Substitutions in a minibinder against a rosid SCP domain-containing protein

The target was an SCP domain-containing protein from rosids, or possibly one domain of it: MGAINKLLLGIFSIALILNTHASQARPNKEPHQDFIDEHNRARAEVGVGPIKWNDTVAAYAQKYADSKIETCEMVHSQGPYGENLAEGYGEMTGGQAVKFWVTEKPNYDYASNTCVGDVCGHYTQVVWRNSTHVGCARAMCKNGWMFVICSYYPPGNYIGERPY

The starting binder had 85 residues: MKLFLTDEEKQIIKEEWEELLYEDAEPYDGENMGVGVNIKQDDEGNVKAELFFVGDSDEPDKEKVAEIADETKEKLYEYLEELSQ

Here is the predicted structure of the unmutated complex.
């Protein structure tokens, strides 16, 4: 499971040298833009329209992230939005959290609309066509780890529906 | 340190050190954890290494994972310093 994700990340990292050079020249200063850019990179790969930031959704995400700083527990908020969670340590950016969710792409089998071999629900939410808005937040937990949440409106990952 | 790496050299270092980081942390990182290493360089040759874990596991040994990440970052800077000489 983790080895498959790291292997795929390494393989894509080789191919990414050519693309990363162009990306490094990009003046992406805003923290929420990093989240948006990586969502829209993944959505473009499958022909799904871009997702847009929404401040109300982001405020929800921020409130929830702040509520988790004591324990950093990876527990879904059970609110009205679709939701992806991650946590990290070190120099992890919001865009890197989204890239991590997208590493599940090889596990998604479009023909059967199922996850094969391992989970894929973070990826399918990222590329969920009908989720038109996203709001994300990061909070530093007391243990030095970072809690990351993206909330999606309308929610995705309805059982039986295709992401695209 | 002053170091001038090509994009290809930075990518090779990234891949090798991500593999090392992943292997060292795997016993402790719980289920479904990713790693990343990025080498950034400005026009003056100043190098910055960024190293991170990211995951959605509910039970990593967070203290041990953080220790491995910090130690690996120190080793990476030592390696880059040797390259610069």
């Amino acid at each position: 499971m983790g080895a498959i994700n790291k292997l795929l990340l390494g393989i894509f990292s080789i191919a990414l040298i050519l693309n990363t050079h162009a990306s490094q020249a990009r003046p992406n200063k805003e923290p929420h833009q990093d989240f948006i850019d990586e969502h829209n990179r993944a959505r473009a790969e499958v022909g799904v329209g871009p997702i847009k930031w929404n401040d109300t959704v982001a405020a929800y995400a921020q409130k929830y992230a702040d509520s988790k700083i004591e324990t950093c527990e990876m527990v879904h908020s059970q609110g009205p939005y679709g939701e992806n969670l991650a946590e990290g340590y070190g120099e992890m950016t919001g865009g890197q959290a989204v890239k991590f969710w997208v590493t599940e792409k090889p596990n998604y089998d479009y023909a059967s609309n199922t996850c094969v071999g391992d989970v894929c629900g973070h990826y399918t939410q990222v590329v969920w066509r009908n989720s038109t808005h996203v709001g994300c937040a990061r909070a530093m937990c007391k243990n030095g780890w970072m809690f990351v949440i993206c909330s999606y409106y309308p929610p995705g990952n309805y059982i039986g529906e295709r992401p695209y | 340190m002053k170091l001038f790496l090509t994009d290809e050299e930075k990518q090779i270092i990234k891949e090798e050190w991500e593999e090392l980081l992943y292997e060292d942390a795997e016993p402790y990182d719980g289920e479904n954890m990713g790693v990343g290493v990025n080498i950034k360089q400005d026009d003056e040759g100043n190098v910055k290494a960024e190293l991170f874990f990211v995951g959605d596991s509910d039970e990593p040994d967070k203290e041990k994972v953080a220790e491995i990440a910090d130690e690996t970052k120190e080793k990476l800077y030592e390696y880059l310093e040797e390259l610069s000489q």

All structures and effects on binding described here were predicted by computation, and none was measured.

In round 1, the binder substitution E50I scored far below the starting design. E50, on the binder's second strand, had rested against target E91, and with isoleucine there the binder could not be placed reliably. That lone contact between two acidic residues did not explain so large a loss.

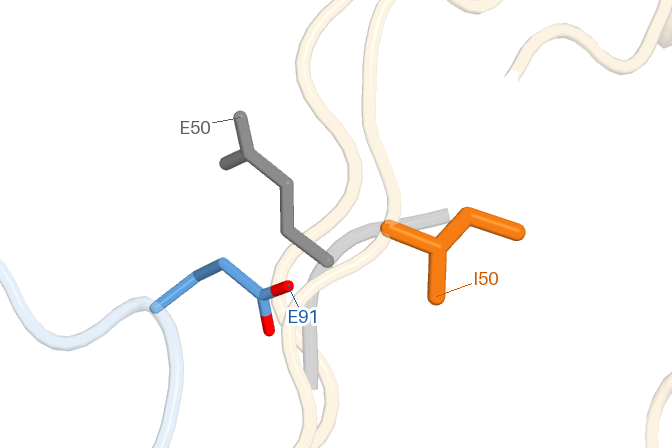
E50I on the earlier pose, with the old side chain gray, the new one orange and target E91 blue. Dashes in these pictures mark polar contacts in a single prediction; the text goes by what most predictions agree on, which may be fewer bonds.

Round 2, V54L/K62Q, was predicted to impair binding severely and gave no dependable complex. Binder V54 had packed on target M92, A97 and F100. Binder K62, on the second helix, had formed a salt bridge with target E87 and both packed against and hydrogen-bonded to target W145. Leucine added bulk and glutamine removed a charge, and either could have been costly.

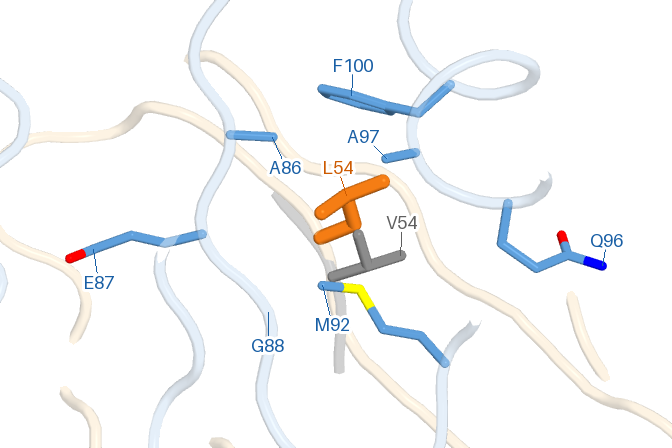
V54L near target M92, Q96, A97 and F100.

Round 3 tested V54L alone, which scored below the start. The binder shifted, and leucine kept target M92 and F100 but exchanged A97 for Q96. The shorter, strand-favoring valine probably fitted this hydrophobic patch better. The milder loss suggested that K62Q had added to the damage in round 2.

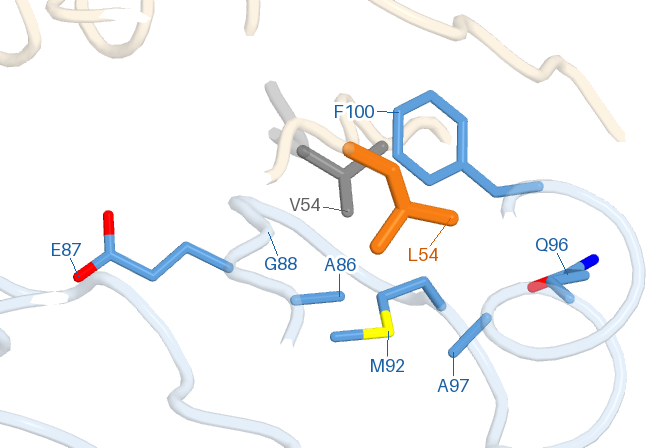
V54L alone, with target M92, Q96, A97 and F100.

With Y22E/D56L in round 4, the modelled interface deteriorated sharply and its geometry became uncertain. Y22, on the binder's first helix, had made no steady target contact. Binder loop residue D56 had lain against target F100 and H122, near the like charge of E104. Any relief of that repulsion was apparently outweighed, though neither substitution could be blamed separately.

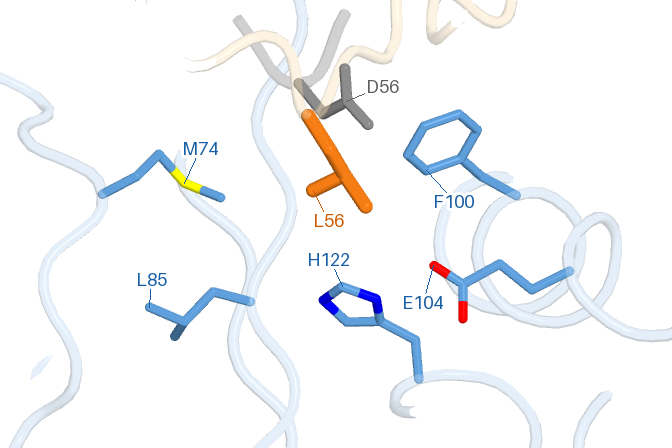
D56L near target F100, E104 and H122.

A66L, in round 5, scored far below the start. Alanine on the binder's second helix had packed against target Y89, whereas the leucine variant found no convincing placement. A methyl group lets a helix lie close to an aromatic ring, and leucine may have been too large for that space.

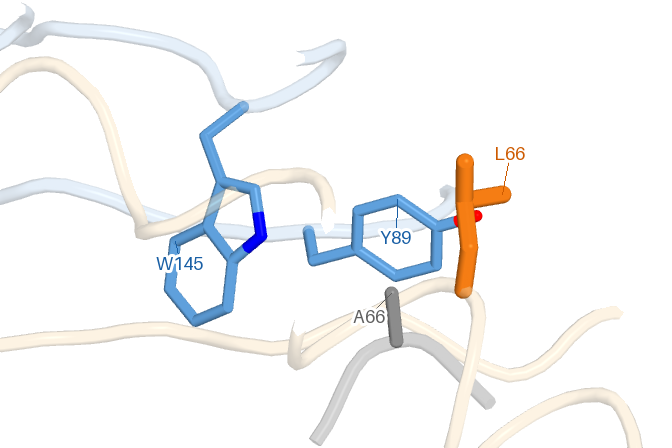
A66L on the earlier pose, with target Y89 and W145.

Round 6 introduced D7N, which was predicted to impair binding greatly. The binding mode became unclear, although D7, on the binder's first helix, had not consistently touched the target. The contacts offered no explanation.

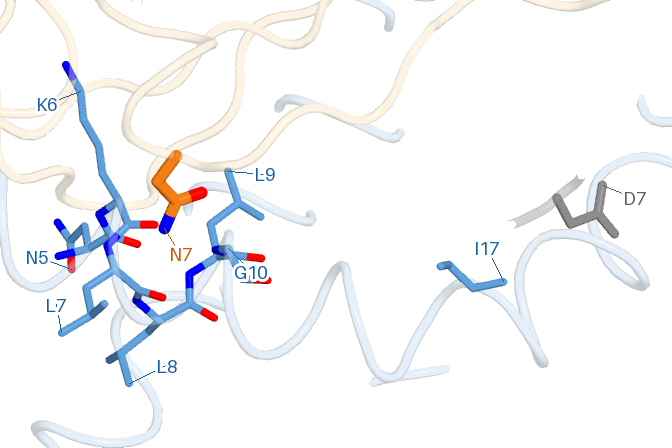
D7N on the earlier pose, with target N5 through G10 and I17.

In round 7, N32I made the modelled interface deteriorate severely, leaving no reliable arrangement of the chains. Binder N32 had only grazed target F100 and V119, too little to account for the loss. Asparagine can adopt backbone angles that isoleucine resists, so the shape of its loop may have suffered.

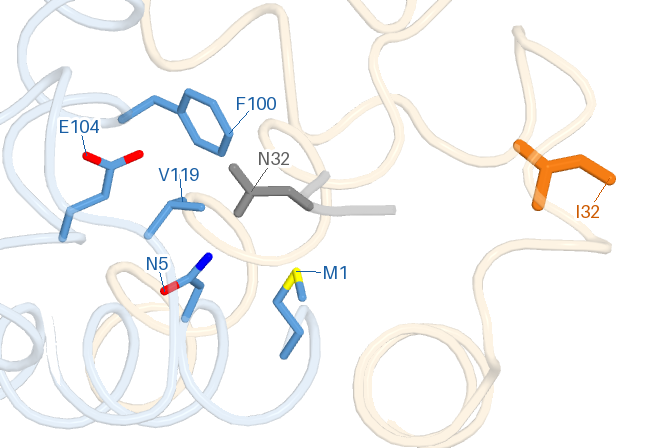
N32I on the earlier pose, near target F100, E104 and V119.

K62Q/D70M scored far below the start in round 8, with the binder's position unresolved. Glutamine again removed the charge that had paired with target E87. D70, on the binder's second helix, had packed on and hydrogen-bonded to target Y89, and methionine is a poor replacement for such a bond. Both losses plausibly mattered, but their shares were unknown.

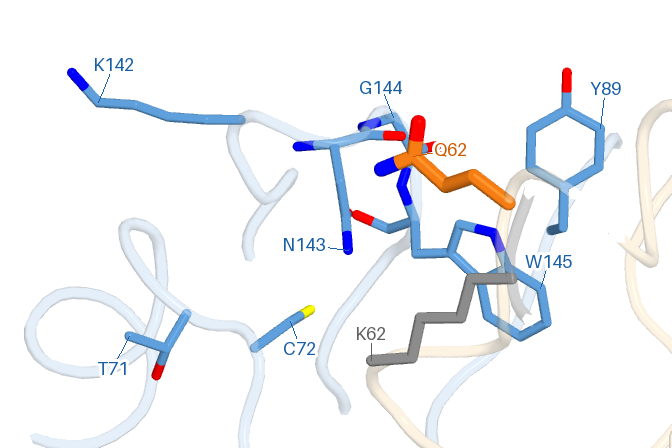
K62Q on the earlier pose, near target C72, Y89 and W145.

Round 9, E50L/F53Q, was predicted to impair binding heavily and yielded no trustworthy complex. As in round 1, a hydrophobic residue replaced the glutamate beside target E91. Binder F53 had shared a backbone hydrogen bond with target Y89. Glutamine could in principle keep that bond, but may have supported the strand less well. The two effects could not be separated.

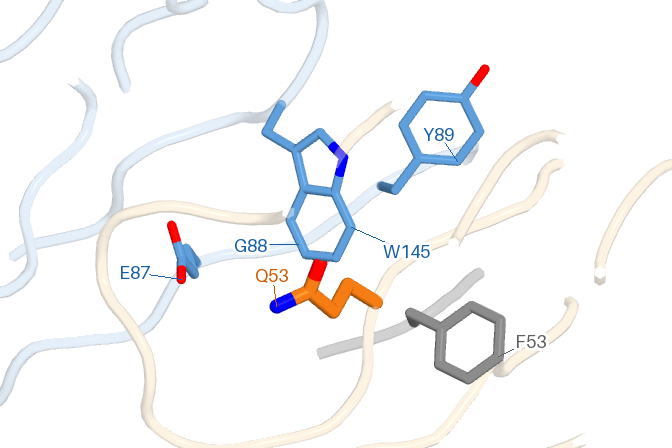
F53Q on the earlier pose, with target E87, G88, Y89 and W145.

Under N38I/F52K in round 10, the modelled interface deteriorated greatly, and no clear docking position remained. N38, on the binder's first strand, had merely brushed target Q96, while binder F52 had spread across target G90, E91, M92 and Q96. Trading that broad ring for a flexible, charged chain seemed the likelier cause, though it was not tested alone.

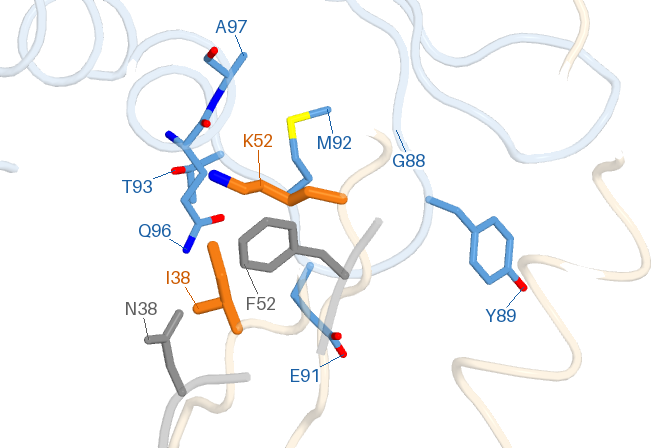
N38I/F52K on the earlier pose, near target E91, M92 and Q96.

In round 11, K14M/G55R scored far below the start, which was still the running best. The variant could not be positioned with confidence. Binder K14 had lacked a steady target contact, but binder G55 had paired its backbone with that of target E87. Arginine may have crowded this close approach, although K14M could also have contributed.

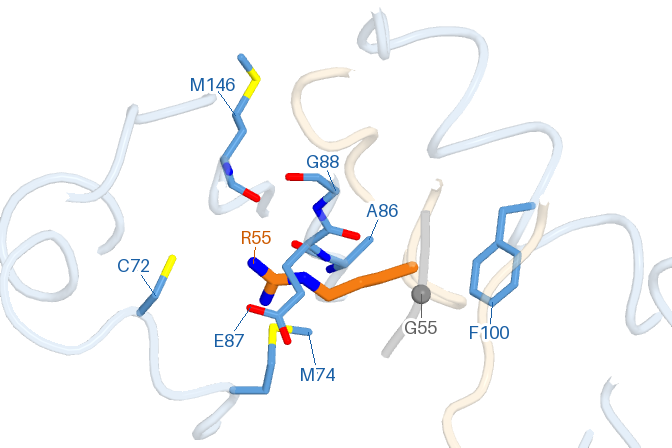
G55R on the earlier pose, near target M74, A86, E87 and F100.

Round 12, D29A, was predicted to improve binding and became the running best. Neither residue at this binder loop position touched the target steadily. The binder shifted, however, and its D58 gained packing against target M74 and a hydrogen bond to that residue's backbone, while approaching the like charge of target E87. The benefit therefore appeared to be indirect.

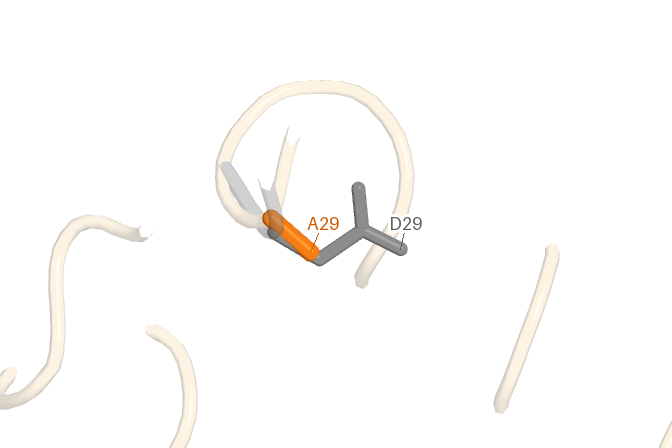
D29A with the old binder laid onto the new pose and no target residue close enough to draw.

M33T/G55A scored above the running best in round 13 and was carried forward. Binder M33, which had originally packed on target W145, by now only skimmed target F100, as did its threonine replacement. Binder A55 kept the backbone bond to target E87, and after another shift binder F53 packed on target W145. Threonine suits strands, and alanine restrains the backbone more than glycine without arginine's bulk, so either might have steadied the binder's sheet.

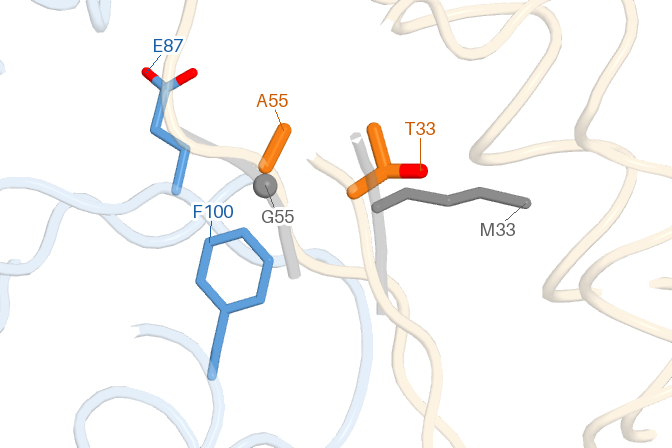
M33T/G55A with target E87 and F100.

With F52Y/A69V in round 14, the modelled interface improved, giving a new running best. The binder moved, but its Y52 still covered target G90, E91, M92 and Q96, and its V69 still met target Y89. Slightly larger side chains may have filled the same sites more fully, though neither substitution could be credited alone.

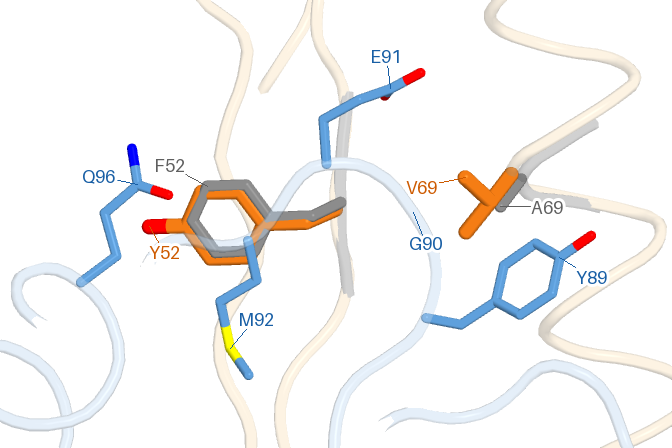
F52Y/A69V with target Y89 through M92 and Q96, the old binder laid onto the new pose.

Round 15, Y52S/F53I, scored far below the running best. Binder S52 still touched target G90, E91 and M92 and hydrogen-bonded to Q96. Binder I53 kept the backbone bond to target Y89 but lost target W145, which binder A55 and P60 now met instead. In the shifted complex, binder D56 moved away from target H122 and E104, and binder D58 left target E73. The new contacts apparently could not make up for two missing aromatic rings.

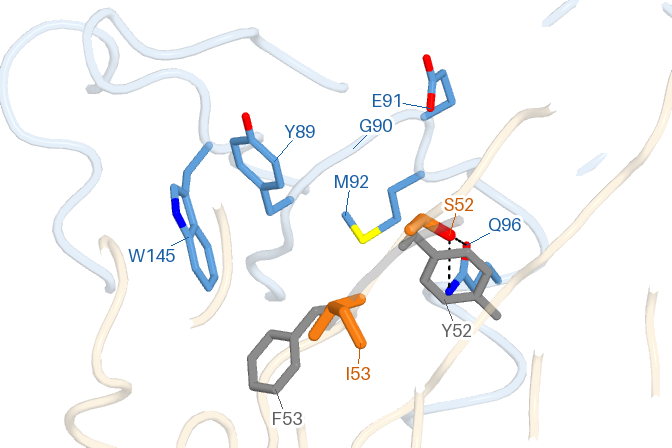
Y52S/F53I with target Y89 through M92, Q96 and W145.

In round 16, I12N/K73R scored about level with the running best and was not retained. Binder position 12 had no steady target contact before or after. Despite a shift, R73 on the binder's second helix preserved lysine's salt bridge to target E91, suggesting that either positive side chain served.

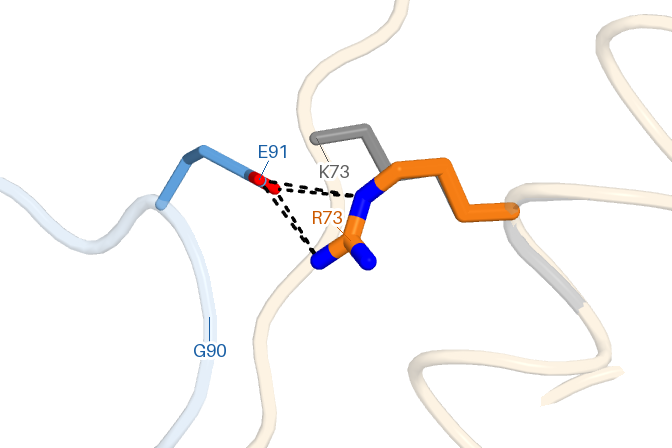
K73R with target G90 and E91, the old binder laid onto the new pose.

Y52S alone, in round 17, was predicted to impair binding relative to the running best. The binder shifted, and serine kept only target M92, losing G90, E91 and Q96. This supported the value of a broad ring here, and the smaller loss than in round 15 implied that F53I had done further harm there.

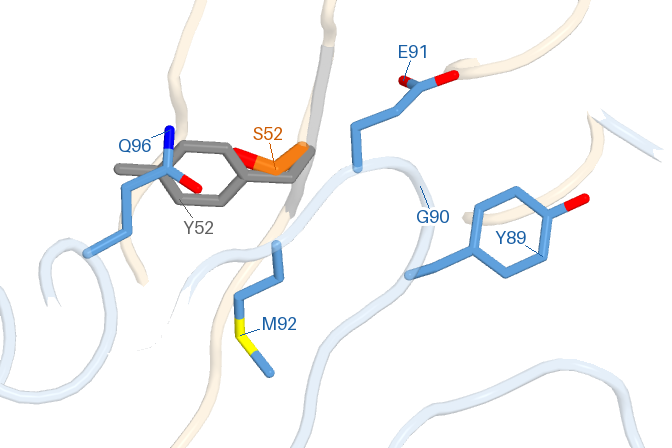
Y52S with target Y89 through M92 and Q96, the old binder laid onto the new pose.

Round 18, I12E/D43E, left predicted binding essentially unchanged, and the running best stayed. Although the binder moved, neither its helix position 12 nor its loop position 43 engaged the target steadily in either form, consistent with the neutral result.

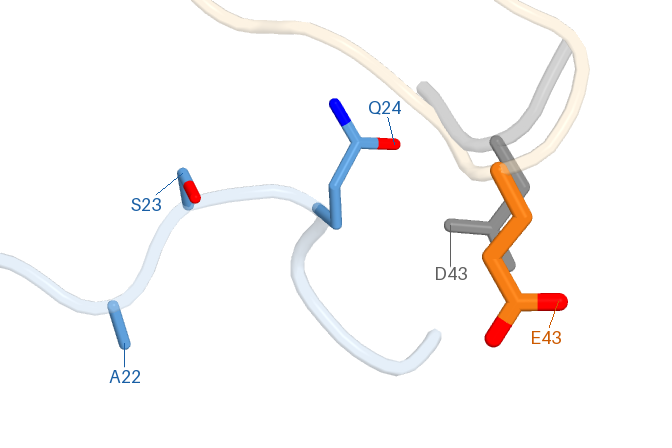
D43E with target A22, S23 and Q24.

The best design overall came from round 14. It carried D29A/M33T/F52Y/G55A/A69V, scored far above the start and had a confidently modelled interface: MKLFLTDEEKQIIKEEWEELLYEDAEPYAGENTGVGVNIKQDDEGNVKAELYFVADSDEPDKEKVAEIVDETKEKLYEYLEELSQ

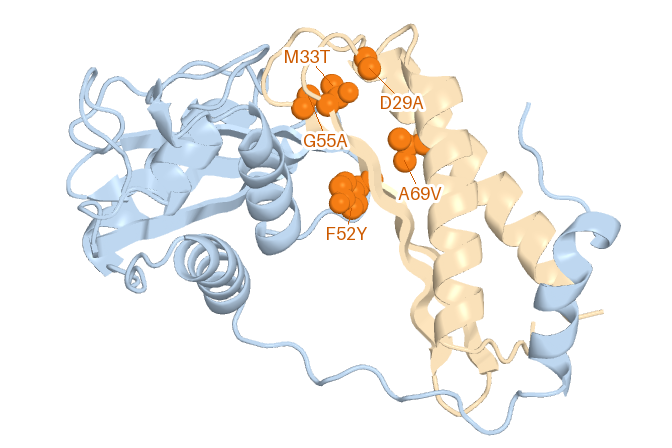
The final complex, with the target pale blue, the binder pale orange and side chains that differ from the start as orange spheres.

The predictions favored a binder whose second strand paired with the target backbone, joining binder L51, F53 and A55 to target E91, Y89 and E87, respectively. Along that strand they preferred an aromatic ring at 52 over target G90 through M92 and Q96, phenylalanine at 53 against target W145, valine at 54 against target M92 and F100, and a small residue at 55. On the binder's second helix they favored K62 by target E87 and W145, compact A66 and V69 plus hydrogen-bonding D70 around target Y89, and lysine or arginine at 73 opposite target E91. Away from the contacts, alanine was preferred to aspartate at binder position 29. The preferences at 53, 55, 62, 69, 70 and 73 rested on paired substitutions and were less certain.

The predictions argued against leucine at binder positions 54 and 66, serine at 52, and isoleucine at 32 and 50. They also disfavored D7N, a reminder that a residue without a steady target contact was not necessarily safe to change.